# Designing a minibinder for an Enterococcus aminopeptidase

The target is an aminopeptidase from Enterococcus, possibly a single domain of it.

Target sequence: MGWMDQLKENFSFSELTGLYQAYQKGNLDIKGLLNNDFLKKYTDFADLDAFMAKLGIKDENQIMDFLKDRGNRQKADQVVNAHTQFDSVIAMLKKALNQ

Starting minibinder: MSRKERIQARLDRLIARHNRLLRQAENAEAAYQRLKSEGRLSPSLRRELARIGYRLMRQIKRAQAQIQRLMDMS

Backbone model:
């Protein structure tokens, strides 16, 4: 059904906004989430610096601001899809949160 | 209240509204699927649920656009 297919596409936006609210409150530790053990297990990145380099950013404090932009999220999703087991950057962050 | 705090407060309210609209859409989907599985999804009921569903999708997309604009201002 057309509108139900559209509904499924909106779950990632809700998850993004939840992550953004947590980040704004200082409750999201990106470096702790995307640590070397996680990256070794689920990705081909040696460390967080390698991941950030693919995005063109230089520290973890830039990640959530980078992801505010729709085009940047699409770029991040392409990088994540190519180098990890995840379909999106949001899916990767959610997996890390559940570790 | 500072400009940053006003933007953040408005952002929080829009996110809450967006999430309420998503819950309403999920409830409408659940009702559709339940009626369909029970053989109770008449043509008129199917059309009514479709009207509700598409209205909710428009409201959700509008809320997302508003949220994105505020995030860009932050």
């Amino acid at each position: 059904m057309g509108w139900m297919d559209q509904l499924k596409e909106n779950f990632s936006f809700s998850e993004l906004t939840g992550l953004y609210q947590a980040y704004q409150k200082g409750n999201l530790d990106i470096k702790g989430l995307l640590n070397n053990d996680f990256l070794k297990k689920y990705t081909d990145f040696a460390d967080l610096d390698a991941f950030m380099a693919k995005l063109g950013i230089k520290d973890e404090n830039q990640i959530m601001d980078f992801l505010k932009d729709r085009g940047n999220r699409q770029k991040a999703d392409q990088v994540v899809n190519a180098h990890t087991q995840f379909d999106s950057v949001i899916a990767m962050l959610k997996k890390a949160l559940n570790q | 209240m500072s400009r940053k705090e006003r933007i953040q407060a408005r952002l929080d309210r829009l996110i809450a509204r967006h999430n309420r609209l998503l819950r309403q859409a999920e409830n409408a989907e659940a009702a559709y699927q339940r009626l369909k599985s029970e053989g109770r999804l008449s043509p008129s009921l199917r059309r009514e649920l479709a009207r509700i569903g598409y209205r909710l999708m428009r409201q959700i997309k509008r809320a997302q656009a508003q949220i994105q604009r505020l995030m860009d201002m932050s």

All structures and outcomes here are a structural model's predictions, unverified by measurement.

## Contacts along both binder helices

Trial 1 combines H18K, E29L and Y54H. On the binder's first helix, His18 rests against target Ser14, and Glu29 against target Met4 and Leu7. On its second, Tyr54 covers target Gly2 and Trp3 and hydrogen-bonds to the Trp3 backbone. Predicted call: binding is greatly reduced. The model cannot place the variant reliably, so there are no new contacts to read, and no single replacement can be blamed.

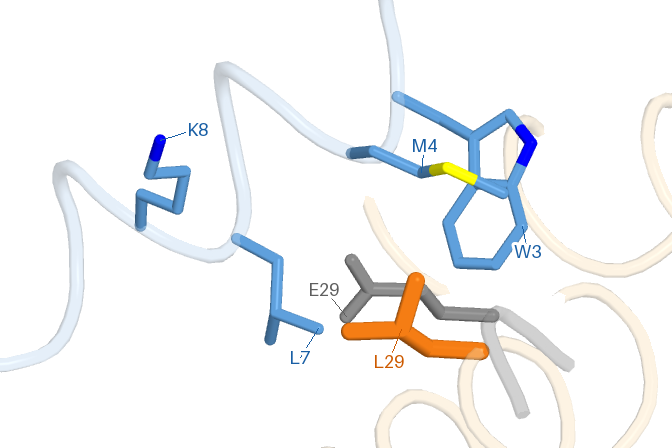
E29L beside target Trp3, Met4, Leu7 and Lys8, with the old side chain gray, the new one orange and target residues blue. The close-ups each come from a single predicted structure, whose polar contacts are dashed; the discussion ignores those that don't recur across predictions.

Trial 2 pairs L11F with I60R. Binder Leu11 lies against target Tyr20, and binder Ile60 against target Asn10. The pair seems strongly unfavorable to predicted binding, and again the placement is uncertain. A bulkier ring or a long charged side chain could each disturb a close fit.

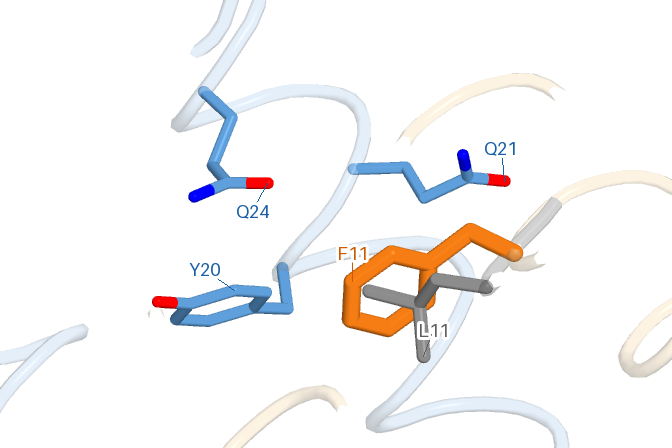
L11F near target Tyr20, Gln21 and Gln24.

Trial 3 makes I15V, H18K and I60A. Binder Ile15 touches target Thr17 and Gln21, while His18 meets target Ser14 and Ile60 meets target Asn10. Against the parent sequence, the variant is predicted to bind far more weakly, with no dependable bound arrangement. Smaller side chains may leave gaps, and lysine may suit position 18 poorly, but these effects cannot be separated.

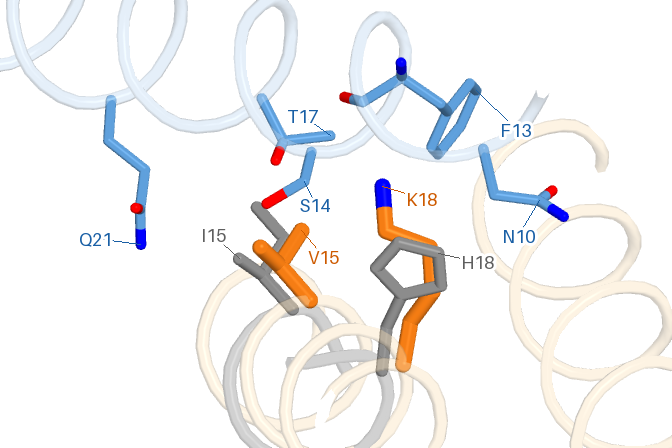
H18K and I15V laid onto the earlier pose, with target Asn10, Phe13, Ser14, Thr17 and Gln21.

## The Trp3 and Gln24 ends of the site

Trial 4 looks at E29A and Y54N, removing the binder glutamate beside target Met4 and Leu7 and the tyrosine over target Gly2 and Trp3. Predicted call: binding hardly changes. Ala29 now touches target Trp3 and Met4, while Asn54 only grazes Trp3. Apparently neither the charge nor the ring is essential, though a gain at one position could mask a loss at the other.

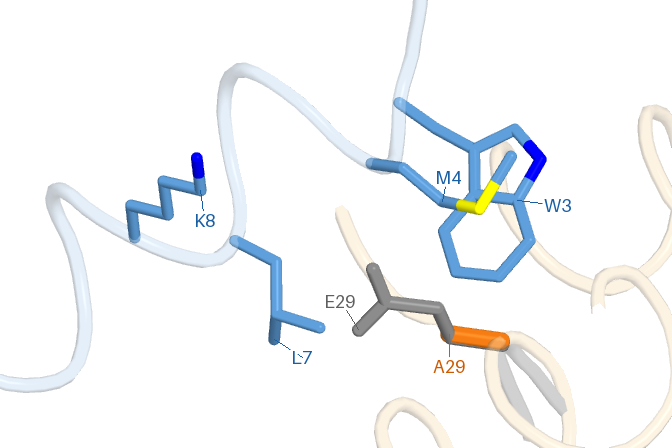
E29A beside target Trp3, Met4, Leu7 and Lys8.

Trial 5 is Q8N, on the first helix, where binder Gln8 hydrogen-bonds to target Gln24. It seems inconsequential for predicted binding. Asn8 keeps the bond, suggesting that the shorter amide can do the same job.

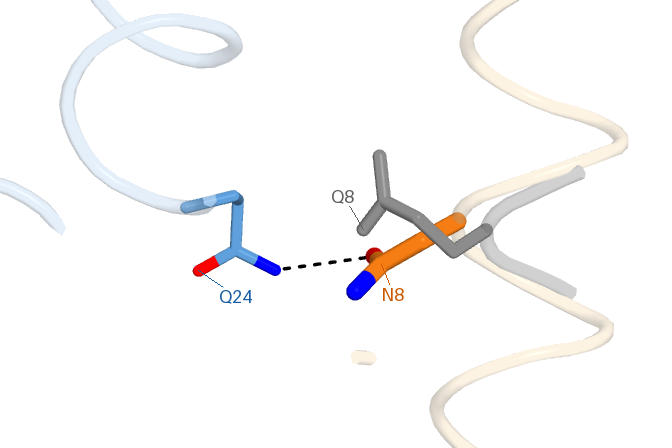
Q8N with target Gln24.

Trial 6 joins A25L and L49F. Binder Ala25 sits against target Leu7, and Leu49, on the second helix, just brushes target Trp3. The variant is predicted to bind more weakly than the parent sequence. Leu25 reaches target Trp3 as well as Leu7, and Phe49 skims target Met1 and Trp3. However, binder Glu29, Tyr32 and Tyr54 lose target Leu7, Met4 and Gly2, respectively, so the added bulk may push neighbors away.

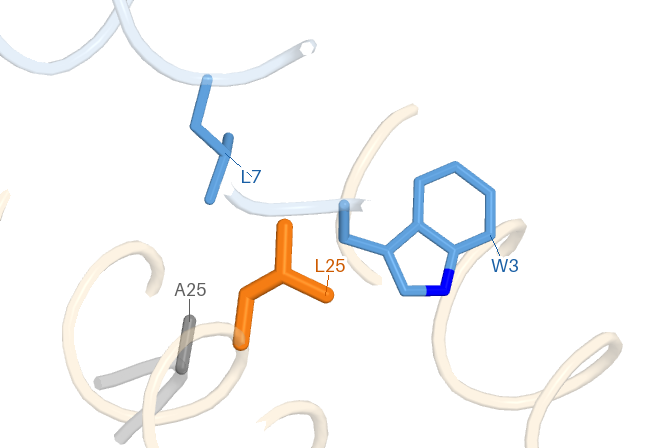
A25L beside target Trp3 and Leu7.

Trial 7 tries E29V, G53M and D72N. Binder Glu29 lies against target Met4 and Leu7, while Gly53 has only faint contact with target Trp3, and Asp72 with target Lys68. Predicted call: binding is enhanced, and this variant becomes the parent sequence. Val29 touches target Trp3, Met4 and Leu7, Met53 settles against Trp3, and Asn72 stays marginal. Nonpolar cover for this hydrophobic patch plausibly explains the gain, though no replacement is isolated. That gain comes despite binder Gln8, Ala28 and Tyr32 losing target Gln24, Trp3 and Met4, respectively.

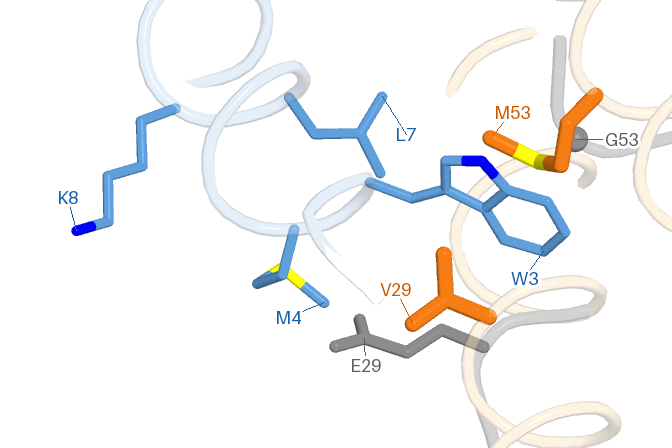
E29V and G53M around target Trp3, Met4, Leu7 and Lys8.

## The Gln21, Phe11 and Lys68 contacts

Trial 8 is D12S. Binder Asp12, on the first helix, hydrogen-bonds to target Gln21. The replacement seems highly unfavorable to predicted binding. Ser12 finds no lasting partner and the binder moves, with Met57 losing target Gln6 and Met71 losing its backbone hydrogen bond to target Lys68. Serine is probably too short to preserve a link that helps position the whole binder.

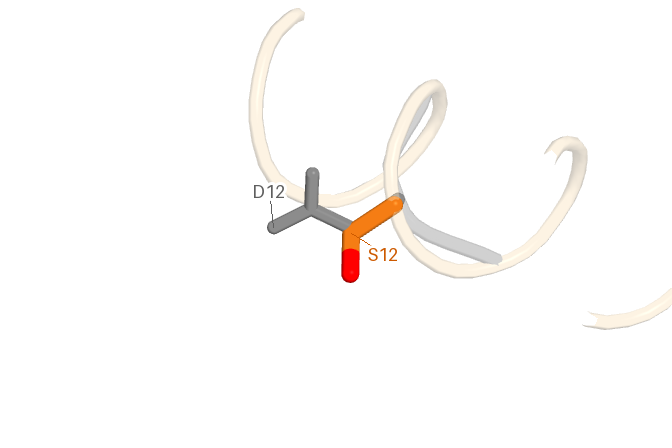
D12S with the old binder laid onto the new pose, where no target residue is near enough to draw.

Trial 9 is E26D, shortening the binder glutamate that leans on target Phe11. Compared with the parent sequence, the variant is expected to bind more weakly. Asp26 still touches Phe11, so the contacts do not explain the drop.

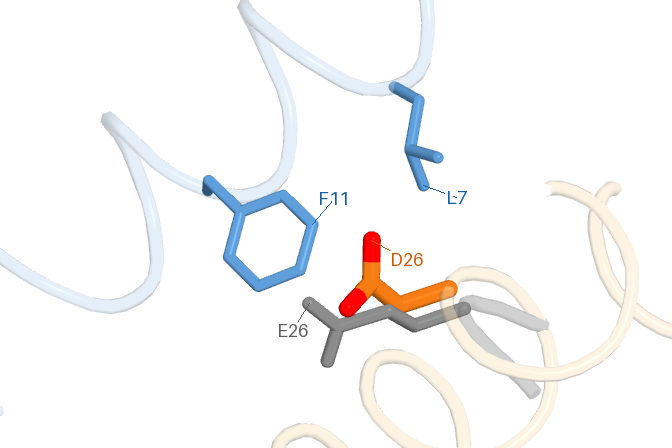
E26D near target Leu7 and Phe11.

Trial 10 examines I15F, where binder Ile15 fits against target Thr17 and Gln21. Predicted call: binding falls sharply. Phe15 has the same partners, but the binder sits differently, suggesting that the ring cannot fit without displacing the helix.

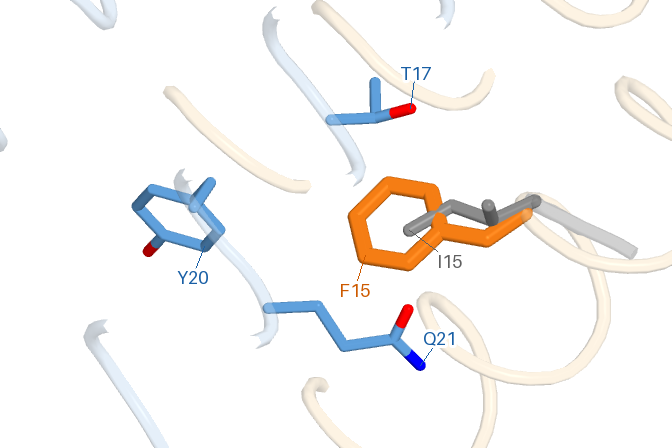
I15F among target Thr17, Tyr20 and Gln21.

Trial 11 is Q68D. Binder Gln68, on the second helix, hydrogen-bonds to the backbone of target Lys68. The change seems very unfavorable to predicted binding. Asp68 forms salt bridges with target Arg70 and Arg73, and both it and binder His18 now touch target Phe13, but the backbone bond is gone. Aspartate is shorter and cannot donate a hydrogen bond as glutamine does, and exposed charge pairs may be poor compensation.

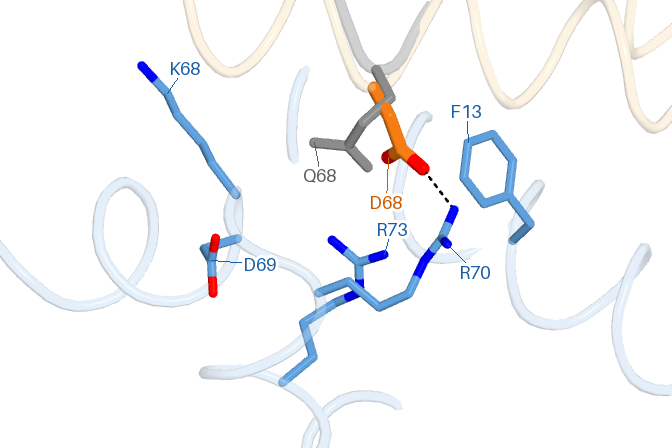
Q68D with target Phe13, Lys68, Asp69, Arg70 and Arg73.

## From Trp3 through the middle of the site

Trial 12 combines L35A and L49F. Binder Leu35, on the first helix, has no persistent target partner, and Leu49 brushes target Trp3. The variant is predicted to bind more tightly and becomes the parent sequence. Ala35 stays clear of the target, while Phe49 now rests against Trp3. Binder Gln8 regains its bond to target Gln24, and Met57 loses target Gln6. Aromatic contact may help, but L49F also features in the weaker variant of trial 6, so any benefit probably depends on its surroundings, and L35A may contribute indirectly.

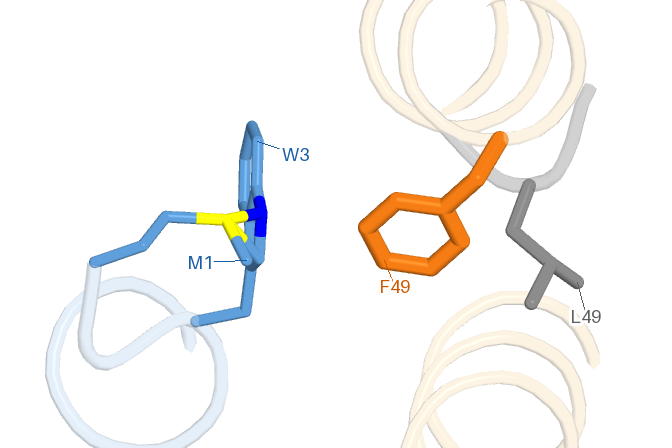
L49F near target Met1 and Trp3.

Trial 13 takes up L22I. Binder Leu22, on the first helix, lies against target Asn10 and Phe11. Predicted call: binding is greatly reduced. Ile22 keeps both partners and binder Ser74 gains a hydrogen bond to target Gln24, but binder Ala25 loses target Leu7. These changes hardly explain so large a drop; branching close to the backbone may simply fit less well here.

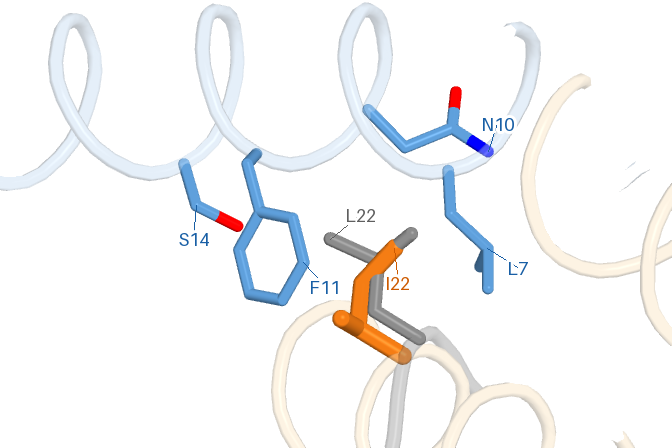
L22I among target Leu7, Asn10, Phe11 and Ser14.

Trial 14 is H18Q, at the binder histidine resting on target Ser14. It seems favorable to predicted binding and is carried into the parent sequence. Gln18 keeps Ser14 and adds a hydrogen bond to target Thr17, probably because its flexible amide can reach that hydroxyl. Binder Gln64 engages target Asn10 more closely, including a bond to its backbone, and Met57 gains target Trp3. These gains appear to outweigh binder Leu22 losing Asn10, and Ala25 and Met57 losing target Leu7.

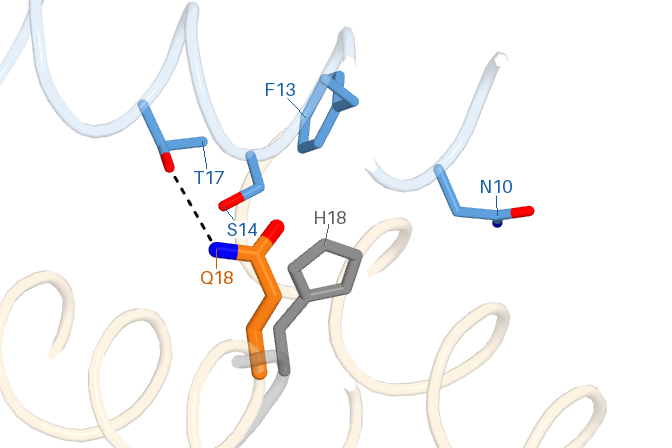
H18Q with target Asn10, Phe13, Ser14 and Thr17.

Trial 15 repeats E26D in the updated parent sequence, where binder Glu26 still leans on target Phe11. The two are predicted to bind about equally. Asp26 keeps Phe11, binder Leu22 regains target Asn10, Met57 regains target Gln6 and Leu7, and Val29 loses target Met4. Taken with trial 9, this suggests that the cost of aspartate depends on the rest of the binder.

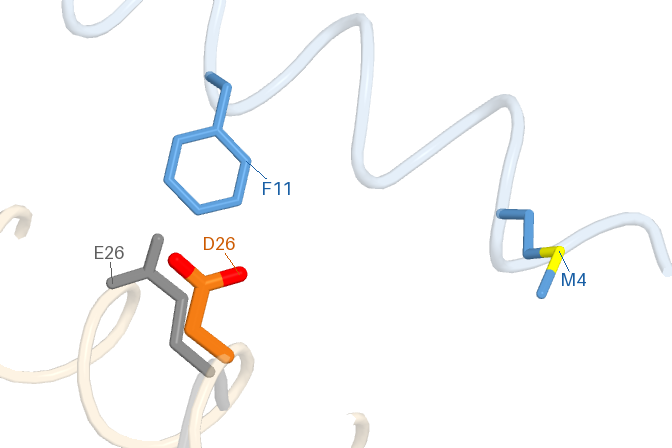
E26D near target Met4 and Phe11.

Trial 16 covers I15T, Q18R and E26D. Binder Ile15 meets target Thr17 and Gln21, Gln18 touches target Ser14 and bonds to Thr17, and Glu26 meets target Phe11. Predicted call: binding drops steeply, and the model finds no trustworthy placement. Since E26D alone is neutral in this parent sequence, suspicion falls on the smaller, polar Thr15 or the long, charged Arg18.

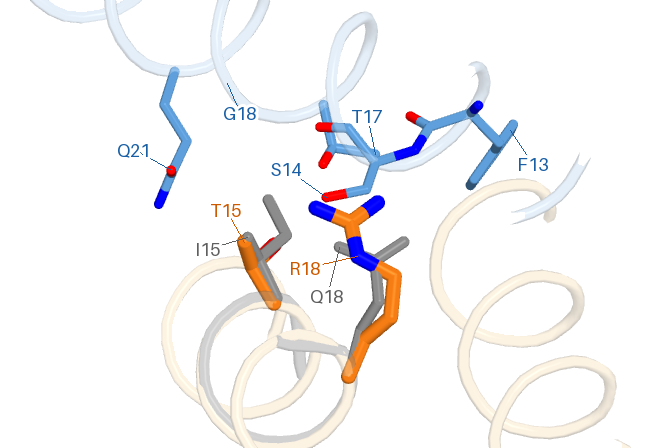
Q18R and I15T laid onto the earlier pose, with target Phe13, Ser14, Thr17, Gly18 and Gln21.

Trial 17 makes Q18H, E26A and R34K. Binder Gln18 engages target Ser14 and Thr17, Glu26 touches target Phe11, and Arg34 has no regular target contact. The set seems unfavorable to predicted binding. His18 keeps Ser14 but loses the Thr17 bond, Ala26 only skims target Leu7 and Phe11, and Lys34 stays unengaged. Binder Gln64 loses its bond to the backbone of target Asn10, although Leu22 regains Asn10 and Ser74 bonds to target Tyr20. Undoing H18Q probably explains some of the loss, and thinner contact with Phe11 may add to it.

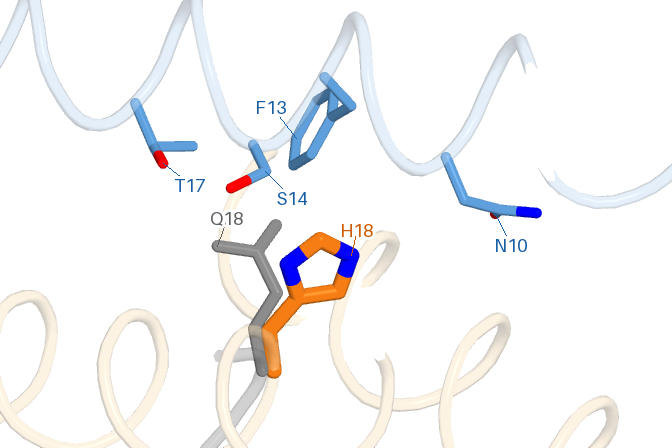
Q18H with target Asn10, Phe13, Ser14 and Thr17.

Trial 18 combines L22F, I60L and I67M, whose original binder side chains touch target Phe11, Asn10 and Phe13, respectively. The variant is predicted to bind far more weakly than the parent sequence. Phe22 spreads across target Leu7, Asn10 and Phe11, Leu60 keeps Asn10, and Met67 reaches target Phe13 and Thr17. Binder Ala25 and Met57 regain Leu7, and Gln8 gains a backbone bond with target Gln21. But binder Ile15 loses Gln21, and the hydrogen bonds from Gln18 to Thr17 and from Asn19 to target Ser14 disappear. Extra bulk may be prying the polar center apart.

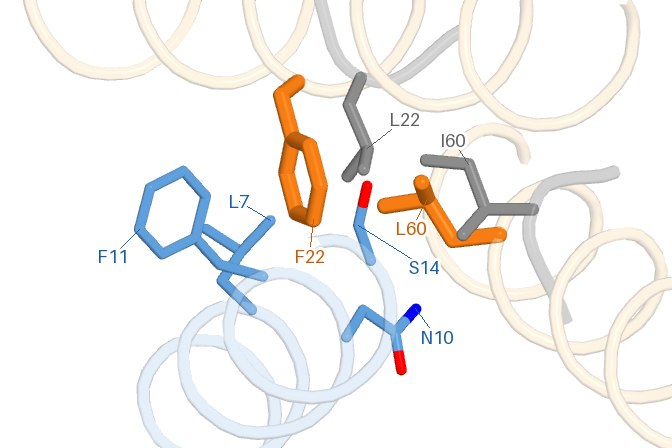
L22F and I60L around target Leu7, Asn10, Phe11 and Ser14.

## The assembled interface

The best design comes from trial 14 and carries H18Q, E29V, L35A, L49F, G53M and D72N. It is predicted to bind far better than the starting design, and the model is confident in its interface.

Final sequence: MSRKERIQARLDRLIARQNRLLRQAENAVAAYQRAKSEGRLSPSLRREFARIMYRLMRQIKRAQAQIQRLMNMS

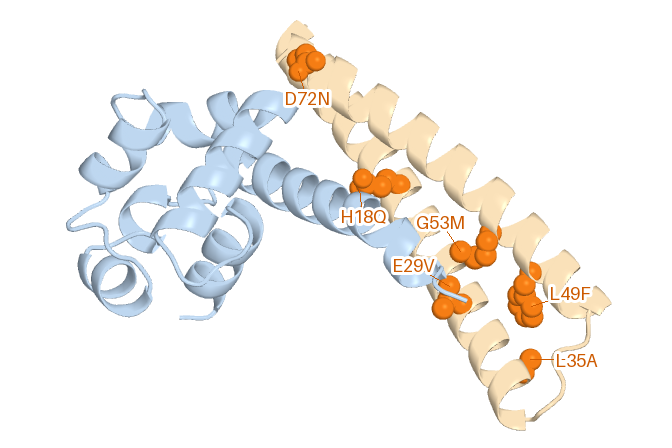
The final complex, with the target pale blue, the binder pale orange and side chains that differ from the start as orange spheres.

At the target's hydrophobic end, the predictions favor nonpolar cover: binder Val29 on target Met4, Tyr32 on Met1, and Met53 and Met57 on Trp3. Binder Phe49 arrives with an improvement but is not among the final design's main contacts.

In the middle, they favor neutral amides, with binder Gln18 bonding to target Thr17, Asn19 to Ser14, and Gln64 to Asn10. Around these, aliphatic shape appears to matter, especially binder Ile15 against target Thr17 and Gln21, and Leu22 against Phe11. Binder Ile60 on target Asn10, Ile67 on Phe13 and Glu26 on Phe11 are also best retained, although aspartate is tolerated at 26 in the final design.

At the other end, they favor binder Asp12 for target Gln21 and binder Gln68 for the target Lys68 backbone, with binder Leu11 and Met71 against target Tyr20. Either glutamine or asparagine at binder position 8 can reach target Gln24.

The predictions argue against serine at binder position 12, phenylalanine at 15, isoleucine at 22 and aspartate at 68. Positive charge at 18 and extra bulk at 22 or 25 are also suspect, though tested only alongside other replacements. Added contacts tend not to pay when they cost the hydrogen bonds that appear to hold the helices in place.